Designing a minibinder for a Thermoactinomyces NUMOD4 domain-containing protein

The target is a NUMOD4 domain-containing protein from Thermoactinomyces.

Target sequence: MIDRQLLERWEPVKGYEGLYSISNYGRIRREQRVIINIRGNRQVIPEKILRPYYRRGWGKQITLRDRNGKVRTHLVDVLYRKHF

Starting binder sequence: MKRLRRMFEEFQDKVPMKGAHEADLAFIDWLRRNGMTAEAEEFERDMPPPSEYNGYDDYYYNQ

Co-folded model of the target and the binder:
């Protein structure tokens, strides 16, 4: 019997709905999207598990881009606590 | 350490940035200009090397 706490569950990242999700294992995923690029063509942006980077004393960080193009660095632990 | 993290979060809310490494450098400059030299040295000491900023999602930069 598989323990349900061991199954990876995903929630949309608050403020980034449709763009990124966070799992109960602390992983950050960029969601697959279809966009119209600047040439007017349909383009699929693939799903990807993002790799955080480490800052000594602070922990793992990840930088996300919202739908307006604003870049912001988040502590993974802080994001996690907001969702789980 | 919590105060420096809070200052960084507030800094990022107010200043548009092109990338994570550039944001870190701008914050260090801001700290120094505001007389917070010890805080700037602490932040700079703990800053990852530029090559480790690759956790950033760069797909959208090239669109």
């Amino acid at each position: 019997m598989i323990d349900r706490q061991l199954l990876e569950r995903w929630e949309p990242v608050k403020g980034y709905e449709g763009l990124y999700s966070i799992s109960n294992y602390g992983r950050i995923r960029r969601e697959q999207r279809v966009i119209i690029n600047i040439r007017g063509n349909r383009q699929v942006i693939p799903e990807k598990i993002l790799r955080p980077y480490y800052r000594r004393g602070w922990g793992k960080q990840i930088t996300l881009r919202d739908r307006n193009g604003k870049v912001r660095t988040h502590l993974v632990d802080v994001l996690y606590r907001k969702h789980f | 350490m919590k105060r420096l993290r809070r200052m960084f979060e507030e800094f990022q809310d107010k200043v548009p940035m092109k990338g994570a490494h550039e944001a870190d450098l701008a914050f260090i400059d801001w700290l120094r200009r505001n007389g917070m030299t010890a805080e700037a040295e602490e932040f700079e000491r703990d800053m990852p090397p530029p090559s480790e900023y690759n956790g950033y999602d760069d797909y959208y930069y090239n669109q």

All structures and binding outcomes described here are computational predictions, not experimental measurements.

The first step is M17->E, at a binder loop methionine that only grazes the target's V71. The calculation is indifferent, and the parent sequence stays. The glutamate brushes the target's G69 and forms no salt bridge, so one marginal contact seems to replace another.

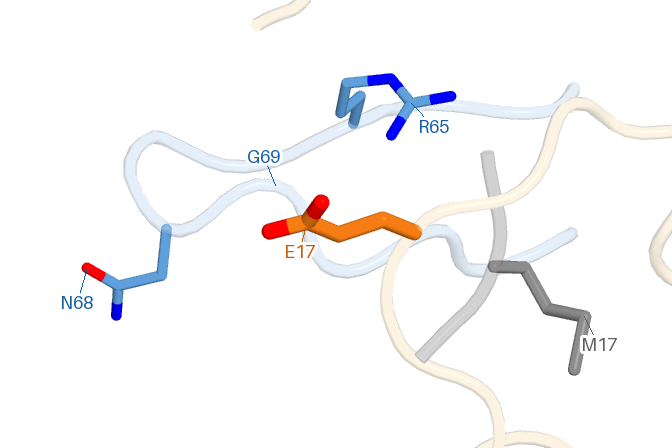
M17->E near target R65, N68 and G69, with the old binder overlaid on the new pose; old side chain gray, new one orange, target residues blue. Each close-up shows one of several predicted models, with close polar atoms joined by dashes; the description keeps to bonds found in a majority of the models.

R5->L changes an arginine in the binder's first helix that rests against the target's W58 and L75. It is neither favored nor disfavored, and is not kept. Leucine retains W58 and loses L75, while the binder's M17 and K18 gain backbone hydrogen bonds to target V71 and R65. Arginine's charge appears dispensable here.

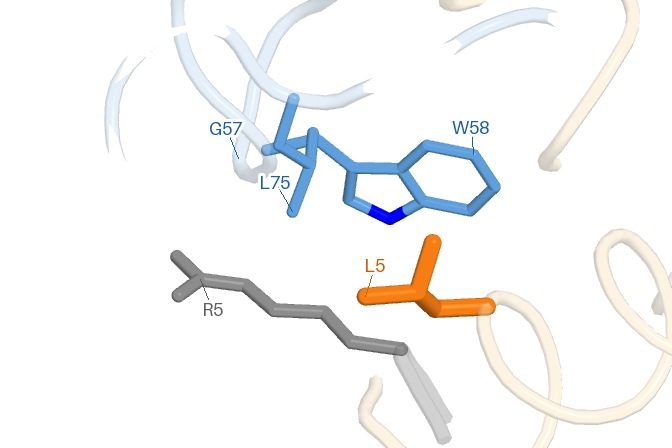
R5->L with target G57, W58 and L75.

Next comes G55->R, at a loop glycine that lightly touches the target's L50 and R51. The calculation sees little difference, so glycine stays. The arginine finds no lasting partner, and the binder's D57 loses its hydrogen bond to target Y20.

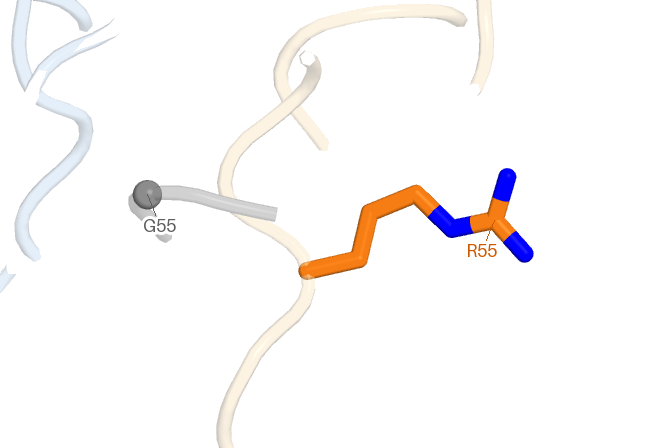
G55->R with the old binder overlaid on the new pose; no target residue is close enough to be drawn.

Y56->L replaces a loop tyrosine that lies against the target's T63 and V71 and hydrogen-bonds to its R65. The result is level with the parent sequence, which is retained. Leucine cannot make that hydrogen bond, but it keeps T63 and V71 and adds L64, so nonpolar packing may be enough.

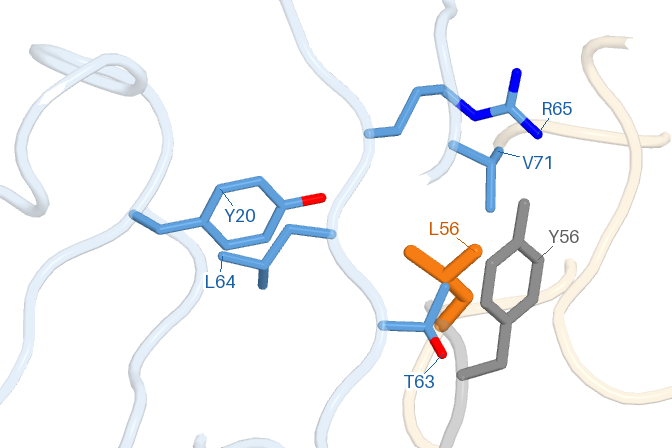
Y56->L with target Y20, T63, L64, R65 and V71.

In P48->Q, the residue changed is a proline just past the binder's third helix, sitting against the target's Y53. The calculation disfavors the mutation, and it is dropped. No reliable pose emerges, so there are no new contacts to interpret. Proline restricts its own backbone, and the loop may depend on that stiffness.

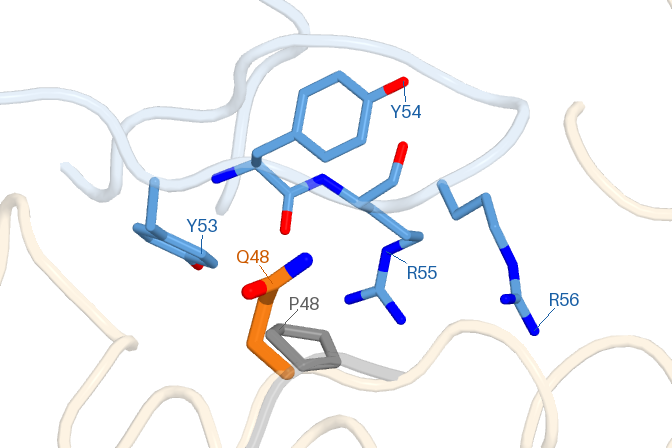
P48->Q overlaid on the earlier design's pose, with target Y53, Y54, R55 and R56.

Y61->E alters a tyrosine near the binder's C-terminus that leans on the target's R65. The calculation has no preference, and tyrosine remains. Although glutamate could in principle pair with arginine, it makes no persistent contact. The original contact probably contributes little.

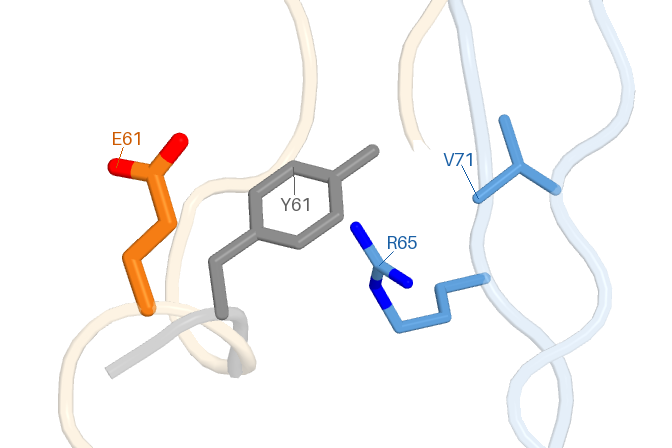
Y61->E with target R65 and V71.

A23->I enlarges an alanine in the binder's second helix that has no regular contact with the target. This mutation is strongly favored by the calculation and enters the parent sequence. Isoleucine reaches the target's V71. Elsewhere, the binder's V15 gains a backbone hydrogen bond to target K70, and its E9 trades a backbone hydrogen bond to target R72 for a salt bridge. The branched, nonpolar side chain likely fills space beside the valine that alanine leaves empty, which may also steady the neighboring contacts.

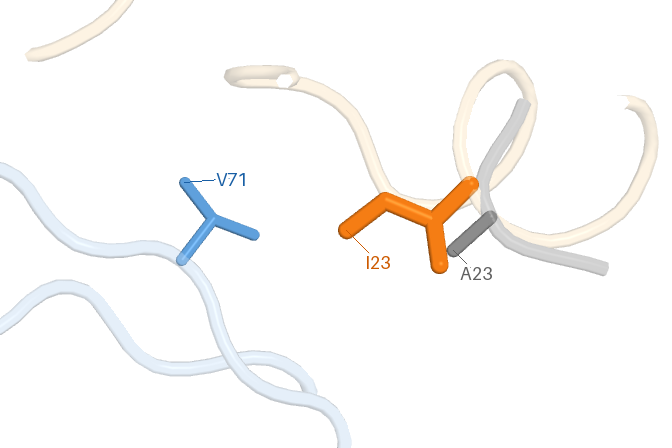
A23->I with target V71.

With I23 in place, P48->V revisits the proline resting on the target's Y53. Valine is disfavored, and the proline stays. The pose shifts, leaving valine only skimming the target's Y53 and Y54. The binder's N54 gains contacts with target Y53, I62 and T63, but its D46 loses a backbone-to-backbone hydrogen bond with target R56. A nonpolar side chain of similar size apparently cannot hold the loop as proline does.

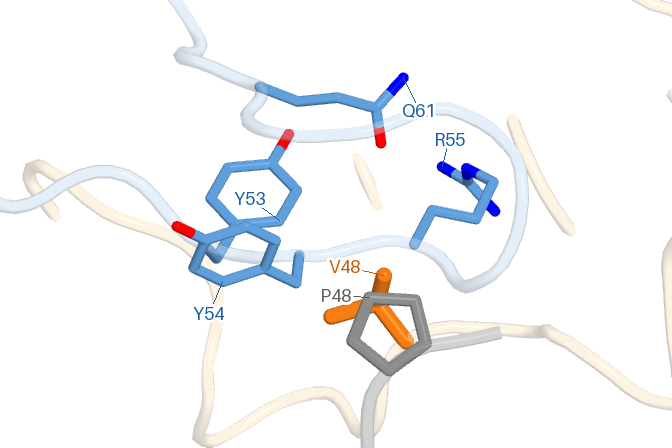
P48->V with target Y53, Y54, R55 and Q61.

P16->R acts on a proline in the loop after the binder's first helix, where it has no stable target contact. The calculation favors the change, and it is carried forward. Arginine lies against the target's G69 and hydrogen-bonds to the backbone of its N68, while the binder's E9 regains its backbone hydrogen bond to target R72. The likely advantage is reach: a long hydrogen-bond donor can engage a part of the target that proline misses.

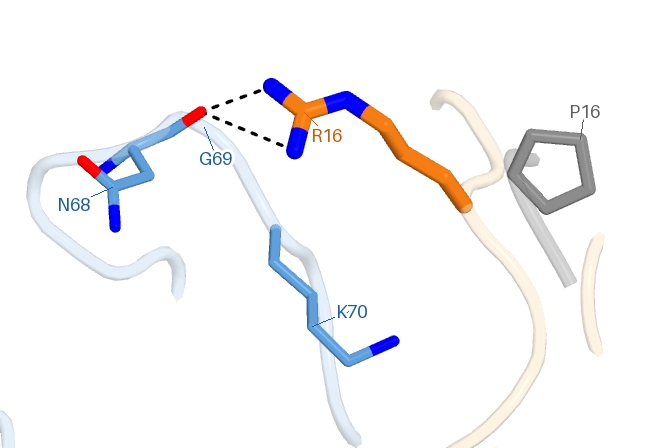
P16->R with target N68, G69 and K70.

R5->K returns to the first-helix arginine that contacts the target's W58 and L75. The calculation rates the two about equally, leaving the parent sequence unchanged. Like leucine, lysine keeps W58 and loses L75. All three side chains offer a hydrocarbon stretch to the tryptophan, which may be what this position needs.

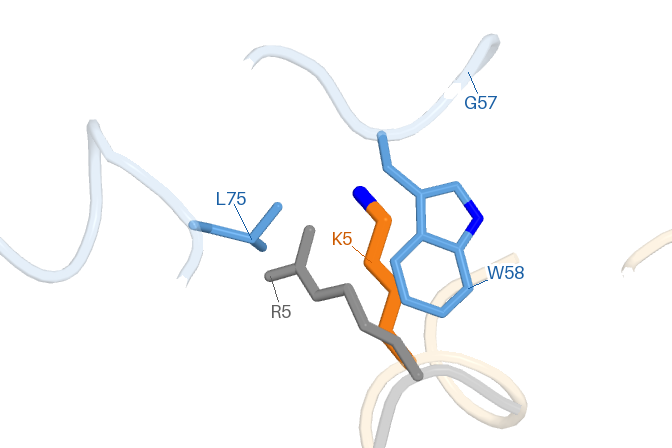
R5->K with target G57, W58 and L75.

E9->S shortens a first-helix glutamate that holds the target's R72 through a salt bridge and a backbone hydrogen bond. The outcome is a tie, and glutamate is retained. Serine preserves the backbone bond and replaces the salt bridge with a side-chain hydrogen bond, suggesting that a neutral polar partner serves about as well.

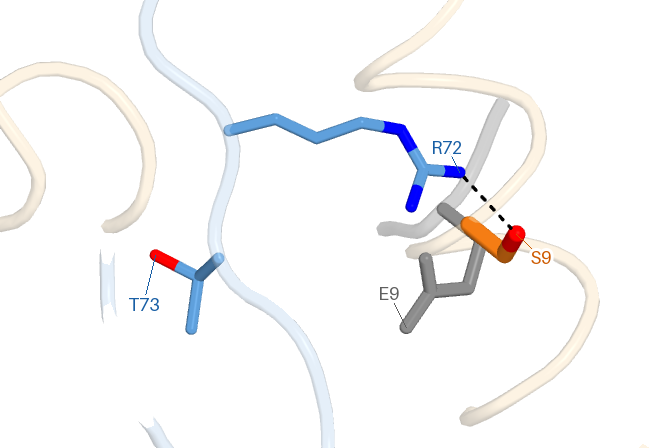
E9->S with target R72 and T73.

The next step, Q12->R, changes a first-helix glutamine that lies across the target's R72 and T73. Its side chain hydrogen-bonds to the backbone of T73, and it has a backbone hydrogen bond with target K70. The calculation strongly disfavors arginine, which is discarded. The complex has no dependable pose. Glutamine's amide probably fits closely against this strand, in a way a larger side chain cannot reproduce.

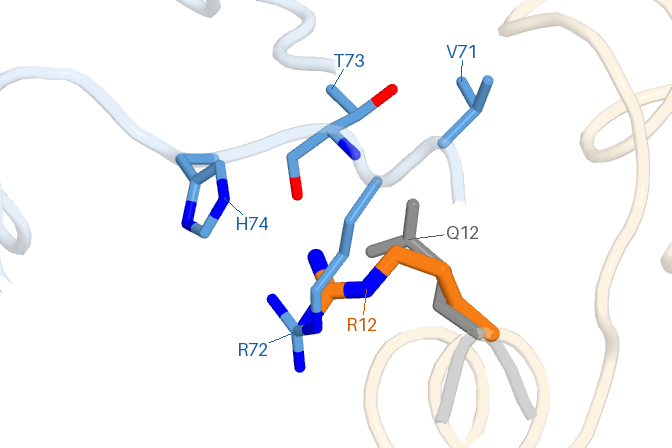
Q12->R overlaid on the earlier design's pose, with target V71, R72, T73 and H74.

Y61->W enlarges the C-terminal-loop tyrosine, which in the current parent sequence sits against the target's I35 and I45. It makes no appreciable difference to the calculation and is not adopted. Tryptophan keeps I45 and exchanges I35 for target R30. Together with the glutamate result, this suggests a tolerant position.

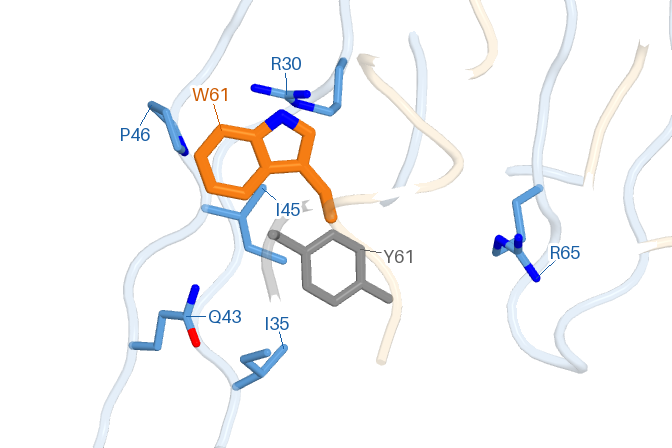
Y61->W with target R30, I35, Q43, I45, P46 and R65.

Q12->W puts an aromatic ring in place of the glutamine that contacts the target's K70, R72 and T73. It is heavily disfavored, so glutamine stays. Again the binder cannot be placed with confidence. Since a neutral replacement fares as badly as a charged one, bulk or loss of the amide's hydrogen bonding is a likelier explanation than charge alone.

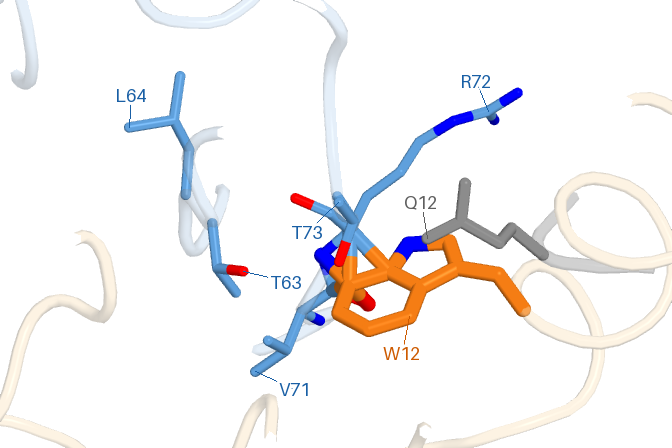
Q12->W with target T63, L64, V71, R72 and T73.

N54->Q adds a methylene group to a binder loop asparagine that just reaches the target's R51. Glutamine is favored by the calculation and joins the parent sequence. It settles against the target's Y53, I62 and T63 and hydrogen-bonds to the T63 backbone. The binder's D13 and D57 also gain backbone hydrogen bonds to target K70 and R30, respectively, and its D58 forms a salt bridge with target K48. Asparagine reached the same site in the shifted P48->V pose, so the extra length may let the amide get there with the proline still in place.

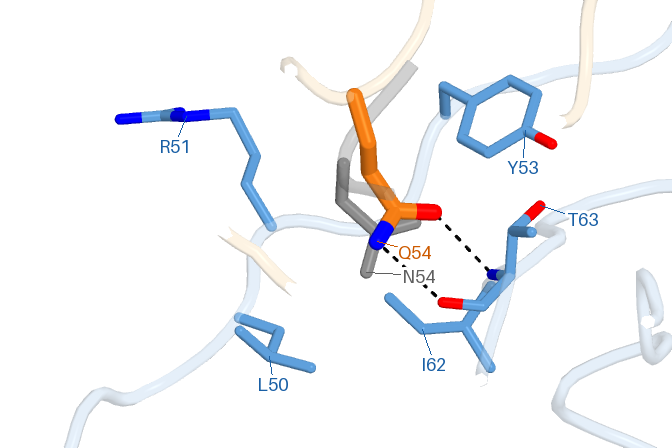
N54->Q with target L50, R51, Y53, I62 and T63.

F43->Y adds a hydroxyl to a third-helix phenylalanine that nestles against the target's R55 and W58. The calculation is neutral on it, and phenylalanine is kept. Tyrosine preserves both contacts and gains a backbone hydrogen bond with R55, while the binder's E9, D46 and Y61 lose backbone hydrogen bonds. The shared aromatic ring probably does most of the work.

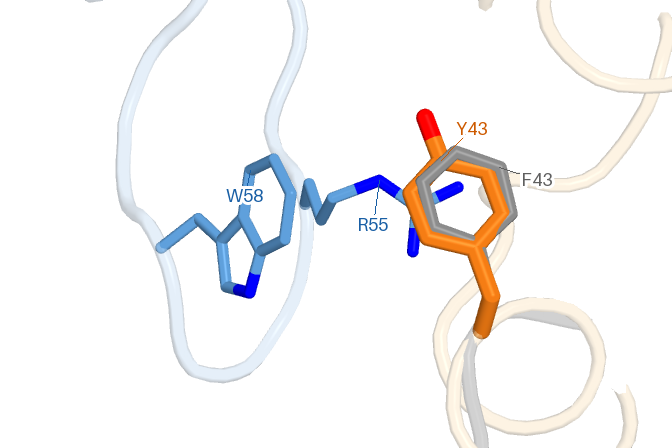
F43->Y with target R55 and W58.

P48->T places a small polar residue at the loop proline that meets the target's Y53. The calculation disfavors it by a wide margin, and it is set aside. Threonine still touches Y53 and even hydrogen-bonds to the backbone of target Y54. However, the binder's D46 loses its backbone pairing with target R56, and its Q54 no longer packs against target I62 and T63. Proline's value seems to lie in positioning the surrounding loop, beyond its own contact.

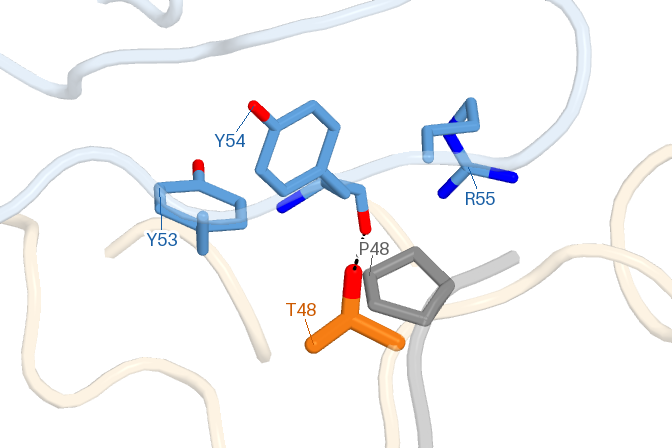
P48->T with target Y53, Y54 and R55.

The best design overall carries P16->R/A23->I/N54->Q. The calculation strongly favors it over the starting binder, and its predicted interface is confident.

Final binder sequence: MKRLRRMFEEFQDKVRMKGAHEIDLAFIDWLRRNGMTAEAEEFERDMPPPSEYQGYDDYYYNQ

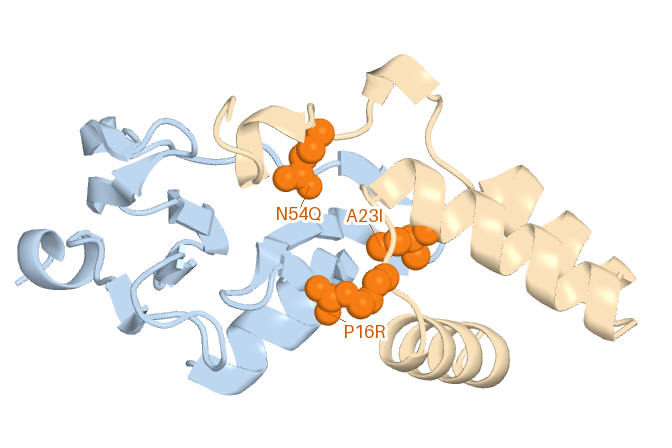
The whole final complex, with the target pale blue, the binder pale orange and side chains that differ from the start shown as orange spheres.

The predictions favor a binder that engages the target's N68 to T73 stretch closely. That means glutamine at binder position 12 to bond with the T73 backbone, a branched nonpolar residue such as isoleucine at 23 to cover V71, and a long donor such as arginine at 16 to reach the N68 backbone. In the binder's C-terminal loop, they favor proline at 48 against target Y53, and glutamine at 54 to reach the target's T63 backbone.

In the model, the target's W58 is covered by the binder's L4, R5, F8 and F43, with leucine or lysine tolerated at 5 and tyrosine at 43. The binder's acidic E9, D13, D24, D46, D57 and D58 pair with the target's arginines and lysine K48, though serine does about as well at 9. Binder positions 17, 55, 56 and 61 accept the changes tried without a clear gain. What the predictions argue against is a bulkier residue at 12 or the loss of proline at 48, even when its replacement adds a hydrogen bond.